# Redesigning a nanobody against a PilZ domain protein

The target was a PilZ domain-containing protein from Geobacteraceae, possibly one domain of a longer chain. Its site spanned several strands and neighbouring loops.

Target sequence: MYKEKRNFARLALHAKANIHVDDEMVEAEVENLSMKGVFVTSARKMEIEDKVSVTIYHTLTPQILCDLKAKVVRVTDRGMGLQFEKTLLD

Starting nanobody (VHH): QVQLQESGGGLVQPGGSLRLSCAASGSISIILISGWYRQAPGKQRELVAAISLFGTTDYADSVKGRFTISRDNAKNTVYLQMNSLKPEDTAVYYCTAFLAGDFRPYWGQGTQVTVSS

Here is the predicted structure of the unmutated complex.
């Protein structure tokens, strides 16, 4: 039993993603998340159709929020959109 | 463990409204995303609506403008407001939630929605 329902809203403010391609890792800021994918802001971008591994985690607790494979489906000057291989609700 | 309990289903006339609720109980960690699927007899289960911890929503094209998903994190409850209901919305509606600590979704038992004259 615990008191903190309000803590869930603050977790969204501290989410980051580690994105793995081959032997490289890029840390990015999570801008939004849906059942189908995530948009991250990052100076380094990959190319559309690149397959990546994504770990989304909370920076203030030692907790991985999800860890799964995705494909780059959108690249912008701010970052990139990643589509999960399976939706979070499948 | 974690249990999801749907409520609010029933019989309603075309053009009517229903509000579905999905309450999560038990050892609740962070609900990263939650939503509703539906399945009509003889058809595949399909997404209706989903909402993330970030507030991002997803809707099936067939329900956009008519259905609204929302969540109350203090109550660990997700709602589906269903307006302008059509006979095609008749289905069993299942609540689902992805909890970060478990890395898989949980599913409710389903609630029947029937839209009929």
């Amino acid at each position: 039993m615990y008191k903190e329902k309000r803590n869930f809203a603050r977790l969204a403010l501290h989410a980051k993603a580690n994105i793995h391609v081959d032997d490289e890792m890029v840390e990015a800021e999570v801008e939004n998340l849906s059942m189908k994918g995530v948009f991250v802001t990052s100076a380094r971008k990959m190319e559309i159709e690149d397959k990546v591994s994504v770990t989304i985690y909370h920076t203030l607790t030692p907790q991985i929020l999800c860890d799964l494979k995705a494909k780059v489906v959108r690249v912008t000057d701010r970052g990139m959109g990643l589509q999960f291989e399976k939706t979070l609700l499948d | 463990q974690v249990q999801l309990q749907e409520s609010g289903g029933g019989l309603v006339q075309p053009g009517g409204s229903l509000r579905l609720s999905c309450a999560a109980s038990g050892s609740i960690s962070i609900i990263l995303i939650s939503g509703w699927y539906r399945q009509a007899p003889g058809k595949q289960r399909e997404l209706v609506a989903a909402i993330s911890l970030f507030g991002t929503t997803d809707y099936a094209d067939s329900v956009k403008g008519r259905f609204t998903i929302s969540r109350d994190n203090a109550k660990n409850t997700v709602y589906l407001q269903m307006n302008s209901l059509k006979p095609e919305d008749t289905a069993v509606y299942y609540c689902t939630a992805f909890l970060a600590g478990d890395f898989r979704p949980y599913w409710g038992q389903g609630t029947q929605v029937t839209v009929s004259s």

Residues are numbered sequentially along each chain, not by an antibody scheme. The nanobody initially covered target residues including Leu33, Met35, Leu65, Cys66, Leu88 and Leu89. All structures and shifts in binding were computed, not measured. Each step changed the nanobody's best design so far, called the baseline.

## Step 1: Phe103Asp

Phe103, in CDR3, lay against target Ile64 and Cys66. There was reason to expect that Phe103Asp would strengthen binding, and it entered the baseline. The aspartate made no lasting target contact. The ring was evidently dispensable, but the contacts did not explain the gain.

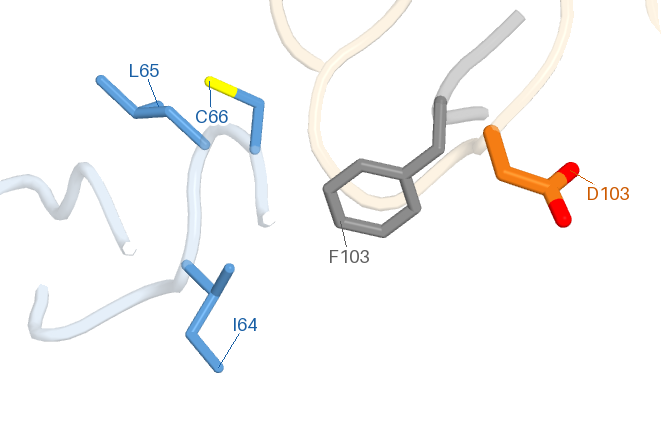
Phe103Asp beside target Ile64, Leu65 and Cys66, with the old side chain gray, the new one orange and target residues blue. Here and below, any dashes link polar atoms that lie close in one sampled model; the text counts only contacts that most of the models share.

## Step 2: Ser52Leu

Ser52, in CDR2, touched target Leu33 and hydrogen-bonded to its backbone. Predicted affinity after Ser52Leu stood far below the baseline's, and the change was dropped. No reliable binding arrangement emerged. Leucine is bulkier and has no hydroxyl, so it probably both crowded the spot and removed the bond.

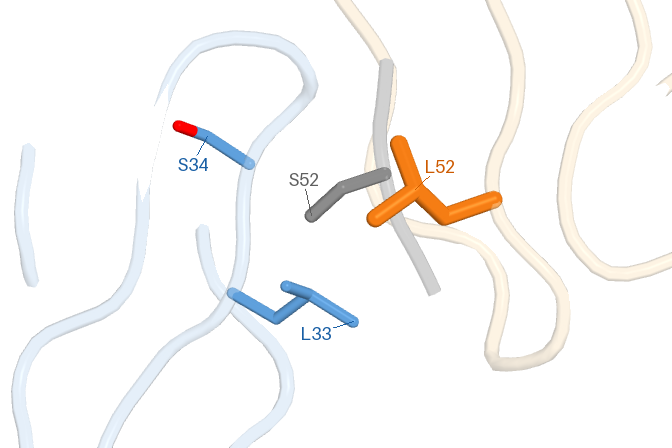
Ser52Leu beside target Leu33 and Ser34.

## Step 3: Leu53Ile

Leu53, in CDR2, only grazed target Phe8 in the baseline. In silico, Leu53Ile looked like a large downgrade and was not kept. The nanobody could not be placed with confidence, which so faint an original contact did not explain.

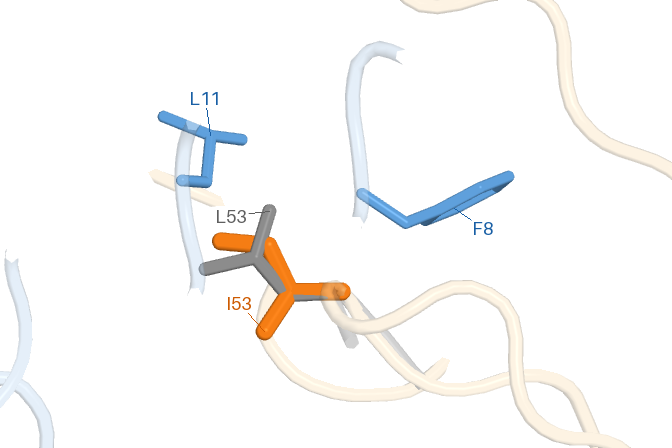
Leu53Ile, overlaid on the earlier pose, near target Phe8 and Leu11.

## Step 4: Leu53Ile and Phe98Tyr

Leu53 still brushed target Phe8, while Phe98, in CDR3, rested on target Leu88. Together, Leu53Ile and Phe98Tyr were expected to strengthen binding, and both joined the baseline.

Ile53 now met target Leu13, and Tyr98 reached target Cys66 as well as Leu88. Since Leu53Ile alone had fared badly, the tyrosine made the difference in this background, perhaps by steadying CDR3 with its longer reach. It was not tested without Ile53.

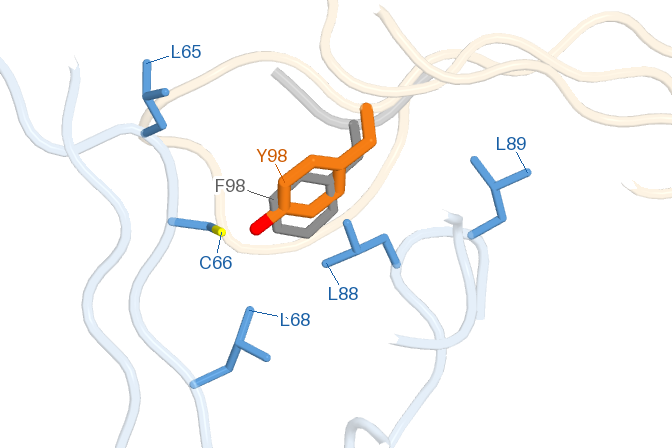
Phe98Tyr among target Leu65, Cys66, Leu88 and Leu89.

## Step 5: Leu32Val and Ile33Val

In CDR1, Leu32 touched target Leu33 and Leu65, and Ile33 touched target Leu33, Ser34, Met35, Leu88 and Leu89. Computed affinity after Leu32Val and Ile33Val stood above the baseline's, so both were carried forward.

Val32 kept target Leu65, and Val33 kept target Met35, Leu88 and Leu89. Nanobody Ile30 gained contact with target Leu65, and nanobody Thr56 with target Ser34, although Gly101 in CDR3 lost a backbone hydrogen bond to target Leu65. Smaller hydrophobic side chains may have let the loop settle better, but neither could be credited alone.

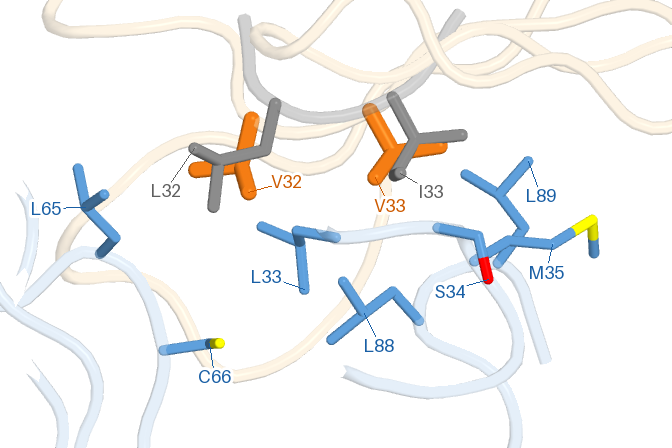
Leu32Val and Ile33Val near target Leu33, Met35, Leu65, Leu88 and Leu89.

## Step 6: Ser34Thr and Tyr98Trp

Nanobody Ser34, in CDR1, skimmed target Leu89, and Tyr98 lay on target Cys66 and Leu88. Modelled together, Ser34Thr and Tyr98Trp looked like a severe downgrade and were discarded. No dependable complex was obtained. Both added bulk, so either might have overfilled this region.

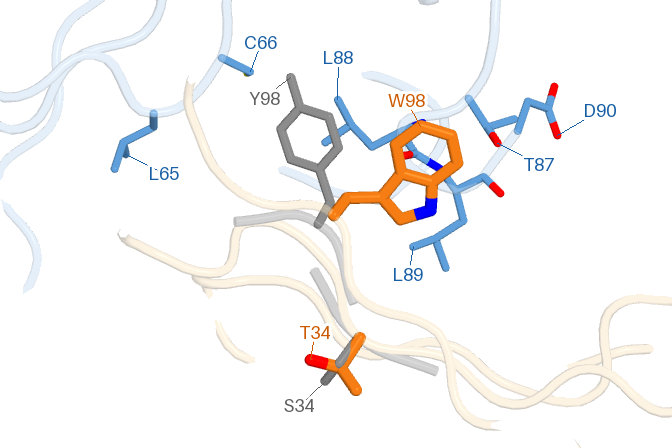
Ser34Thr and Tyr98Trp, overlaid on the earlier pose, near target Cys66, Leu88 and Leu89.

## Step 7: Val32Tyr and Asp58Tyr

Val32 contacted target Leu65, and Asp58, in CDR2, contacted target Met35. There was reason to expect much weaker binding from Val32Tyr with Asp58Tyr, and the baseline stayed. The binding geometry was left uncertain. One or both rings may have been too large for spaces that held short side chains.

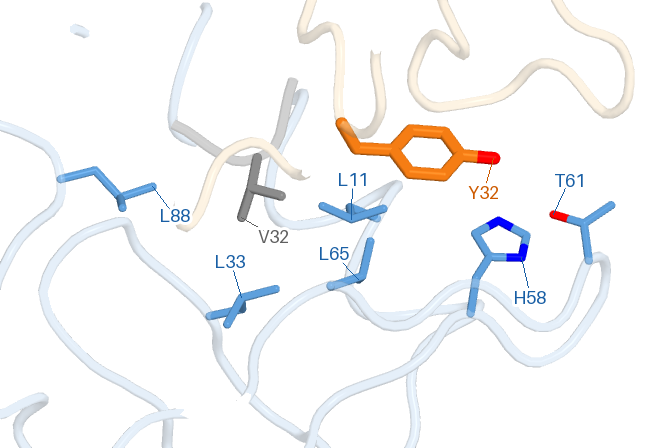
Val32Tyr near target Leu33, Leu65 and Leu88.

## Step 8: Val33Met and Ile53Leu

Val33 sat against target Met35, Leu88 and Leu89, and Ile53 against target Leu13. Predicted affinity after Val33Met and Ile53Leu stood below the baseline's, and neither was retained.

Met33 added target Ser34, while Leu53 moved to target Ala12. Nanobody Ser52 and Thr56 gained packing on target Leu33, and nanobody Asp58 bonded to the backbone of target Met35. However, nanobody Phe54 lost target Leu13, and nanobody Pro105 lost target Asp90. These losses may have outweighed the additions.

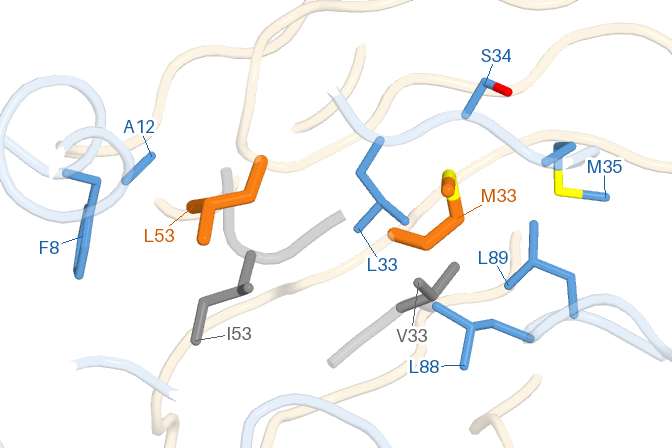
Val33Met and Ile53Leu near target Phe8, Ala12, Met35, Leu88 and Leu89.

## Step 9: Ser34Phe and Ala50Phe

Nanobody Ser34 lightly touched target Leu89, and Ala50, in CDR2, abutted target Met35. In the model, Ser34Phe with Ala50Phe looked like a major downgrade, so the pair was set aside. No credible placement resulted. Phenylalanine suits hydrophobic neighbours only when there is room, which was probably lacking at one or both positions.

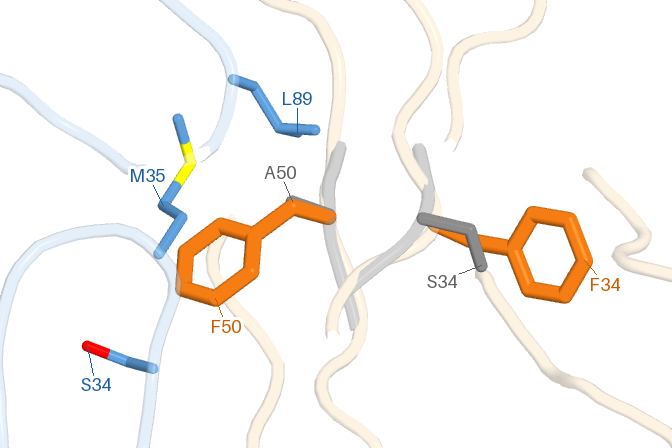
Ser34Phe and Ala50Phe, overlaid on the earlier pose, near target Ser34, Met35 and Leu89.

## Step 10: Val33Lys

Val33 nestled among target Met35, Leu88 and Leu89. Val33Lys was expected to weaken binding greatly and was rejected. The nanobody found no reliable position. Burying a long, charged side chain among these nonpolar residues would probably have been costly, and the nearby target Lys36 offered only a like charge.

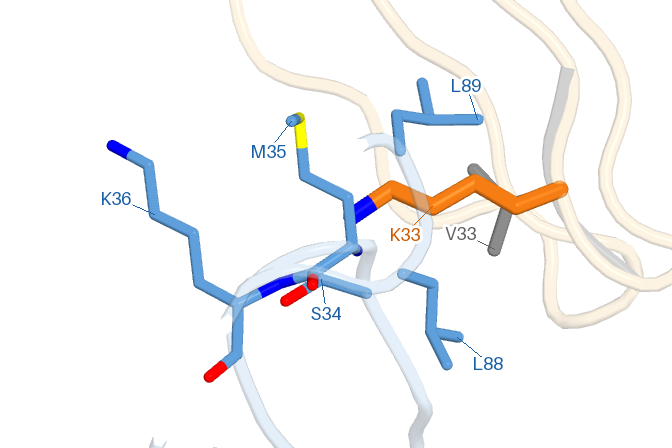
Val33Lys, overlaid on the earlier pose, near target Met35, Lys36, Leu88 and Leu89.

## Step 11: Tyr98Leu

Tyr98 spanned target Cys66 and Leu88. Computed affinity after Tyr98Leu stood about level with the baseline's, and tyrosine was retained. Leu98 held target Leu88 but not Cys66, and nanobody Pro105 lost target Asp90. An aromatic ring and the Cys66 contact therefore appeared inessential here.

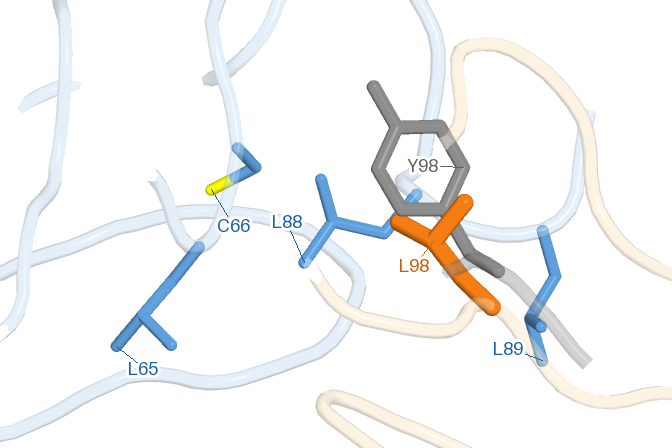
Tyr98Leu among target Leu65, Cys66, Leu88 and Leu89.

## Step 12: Ile30Tyr and Ser52Gln

Ile30, in CDR1, leaned on target Leu65, and Ser52 bonded to the backbone of target Leu33. In silico, Ile30Tyr with Ser52Gln looked like a steep downgrade and was dropped. No convincing arrangement emerged. Glutamine can form hydrogen bonds but, like leucine in step 2, may have been too long to replace serine. The tyrosine could also have contributed.

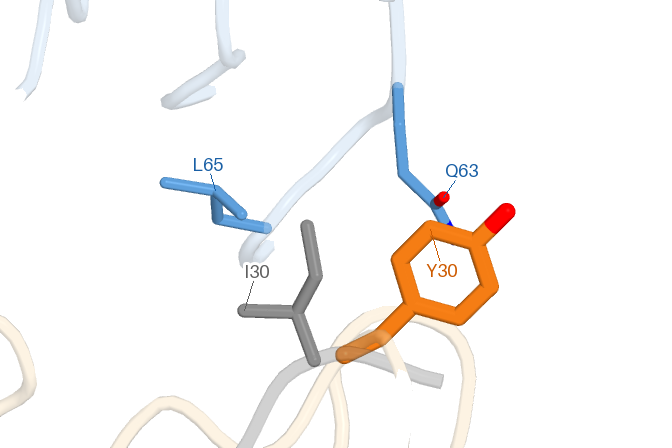
Ile30Tyr, overlaid on the earlier pose, near target Gln63 and Leu65.

## Step 13: Ile30Thr and Val33Phe

Ile30 touched target Leu65, and Val33 touched target Met35, Leu88 and Leu89. There was reason to expect far weaker binding after Ile30Thr and Val33Phe, so the baseline held.

Thr30 kept its contact and hydrogen-bonded to target Gln63, while Phe33 added target Leu33 and Ser34. Nanobody Asp58 gained a bond to the backbone of target Met35, and nanobody Pro105 lost target Asp90. The contacts did not explain so large a fall, though the ring may have strained the fit.

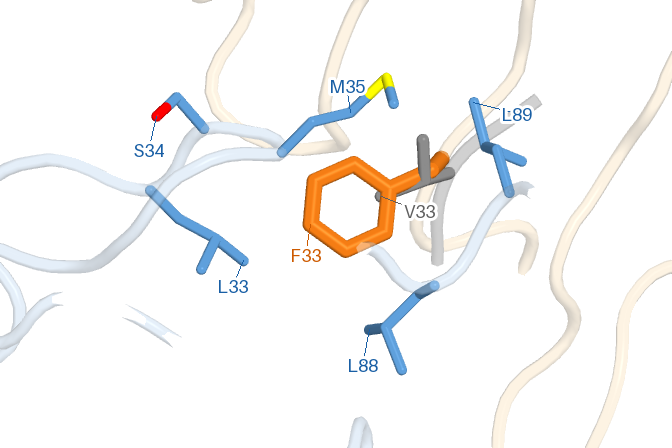
Val33Phe among target Leu33, Ser34, Met35, Leu88 and Leu89.

## Step 14: Ser34Phe and Ala100Asn

Nanobody Ser34 just reached target Leu89, and Ala100, in CDR3, lay against target Gln63 and Leu65. Predicted affinity after Ser34Phe and Ala100Asn stood far below the baseline's, and both were discarded. The complex could not be modelled confidently. Ser34Phe recurred from step 9, making it a suspect, but the larger, polar asparagine was not cleared.

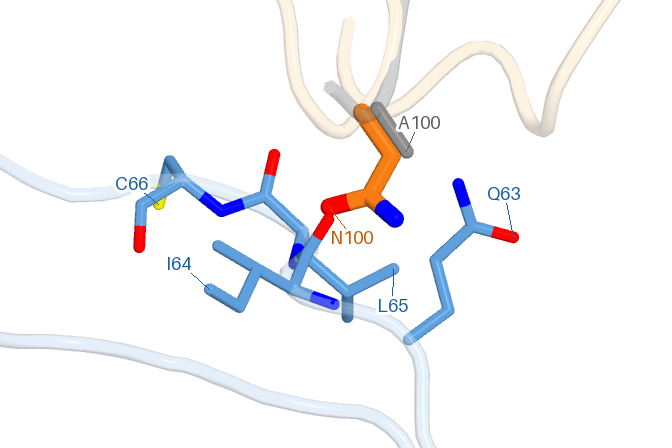
Ala100Asn, overlaid on the earlier pose, beside target Gln63, Ile64, Leu65 and Cys66.

## Step 15: Thr96Asp

Thr96, in CDR3, rested on target Leu89. When modelled, Thr96Asp looked like a large downgrade and was not adopted. The nanobody took a different pose, in which Asp96 had no steady partner on the target. A carboxylate was probably too costly to bury against leucine.

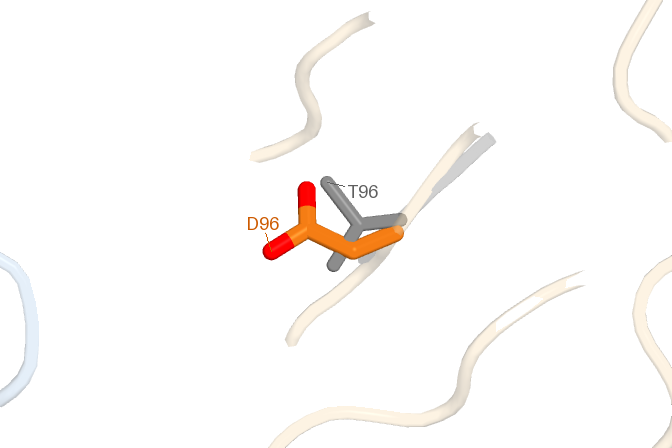
Thr96Asp, with the old nanobody overlaid on the new pose and no target residue near enough to draw.

## Step 16: Val33Ile and Tyr98Met

Val33 met target Met35, Leu88 and Leu89, while Tyr98 met target Cys66 and Leu88. Val33Ile with Tyr98Met was expected to weaken binding sharply, and the baseline remained.

Ile33 kept the same partners, but Met98 only brushed target Leu88 and Leu89. The pose shifted, and nanobody Ala50 lost target Met35. Looser packing by the flexible methionine, extra bulk at position 33, or both may have been responsible.

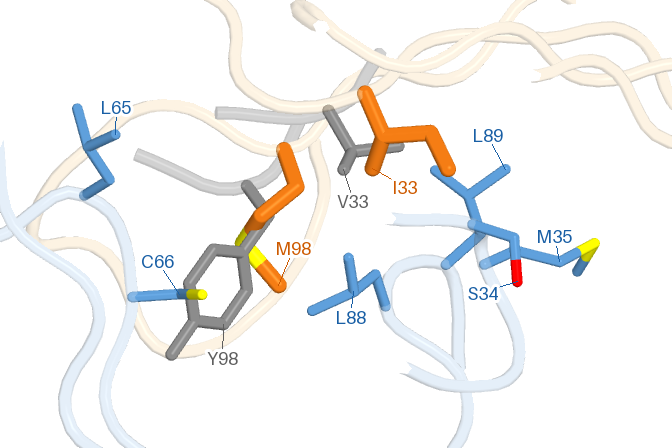
Val33Ile and Tyr98Met near target Met35, Cys66, Leu88 and Leu89.

## Step 17: Ile30Asn and Gly35Ile

In CDR1, Ile30 touched target Leu65, and Gly35 grazed target Leu89. Computed affinity after Ile30Asn and Gly35Ile stood far below the baseline's, and neither was kept. No trustworthy placement appeared. Asparagine may have given up hydrophobic packing, or isoleucine may have intruded where glycine had left room.

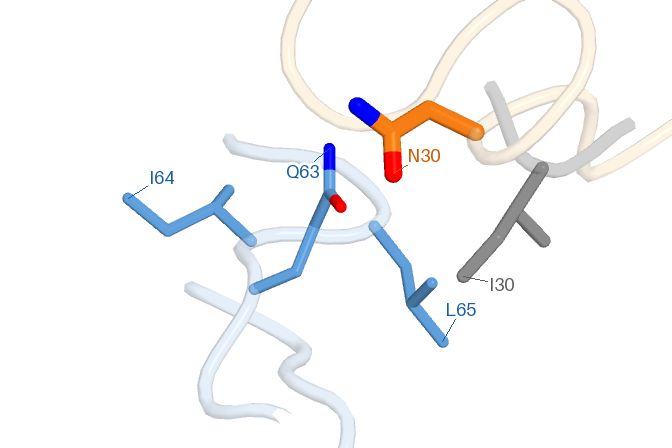
Ile30Asn, overlaid on the earlier pose, near target Gln63, Ile64 and Leu65.

## The resulting design

The best design came from step 5 and carried Leu32Val, Ile33Val, Leu53Ile, Phe98Tyr and Phe103Asp. Its interface was modelled confidently, and its predicted binding was far stronger than the starting nanobody's.

Final sequence: QVQLQESGGGLVQPGGSLRLSCAASGSISIIVVSGWYRQAPGKQRELVAAISIFGTTDYADSVKGRFTISRDNAKNTVYLQMNSLKPEDTAVYYCTAYLAGDDRPYWGQGTQVTVSS

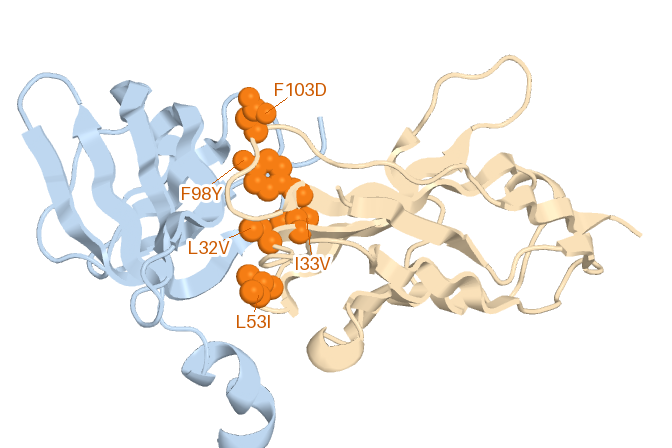
The whole complex, with the target pale blue, the nanobody pale orange and side chains differing from the start as orange spheres.

## What this target wants from a binder

The predictions favored compact, largely nonpolar side chains over the target's Met35, Leu88 and Leu89. Nanobody Val33 touched all three, supported by Leu47 and Ala50 on Met35, and by Tyr37 and Thr96 on Leu89. Tyrosine or leucine at nanobody position 98 served to cover target Leu88, while nanobody Ile30, Val32 and Ala100 covered target Leu65.

In CDR2, the predictions favored a small serine at 52, bonded to the backbone of target Leu33. Beside it, nanobody Phe54, never varied, covered target Leu13, Ala15 and Val30 through Leu33. Isoleucine at nanobody position 53 was favorable only in designs that had also replaced Phe98.

The clearest things to avoid were charge at nanobody positions 33 and 96 and leucine at 52, although charge was welcome at 103, which then made no steady target contact. Enlarging nanobody positions 32 to 35 or 50 also fared poorly, but that evidence came mostly from paired changes. Overall, the predictions favored a close fit over added bulk or extra contacts.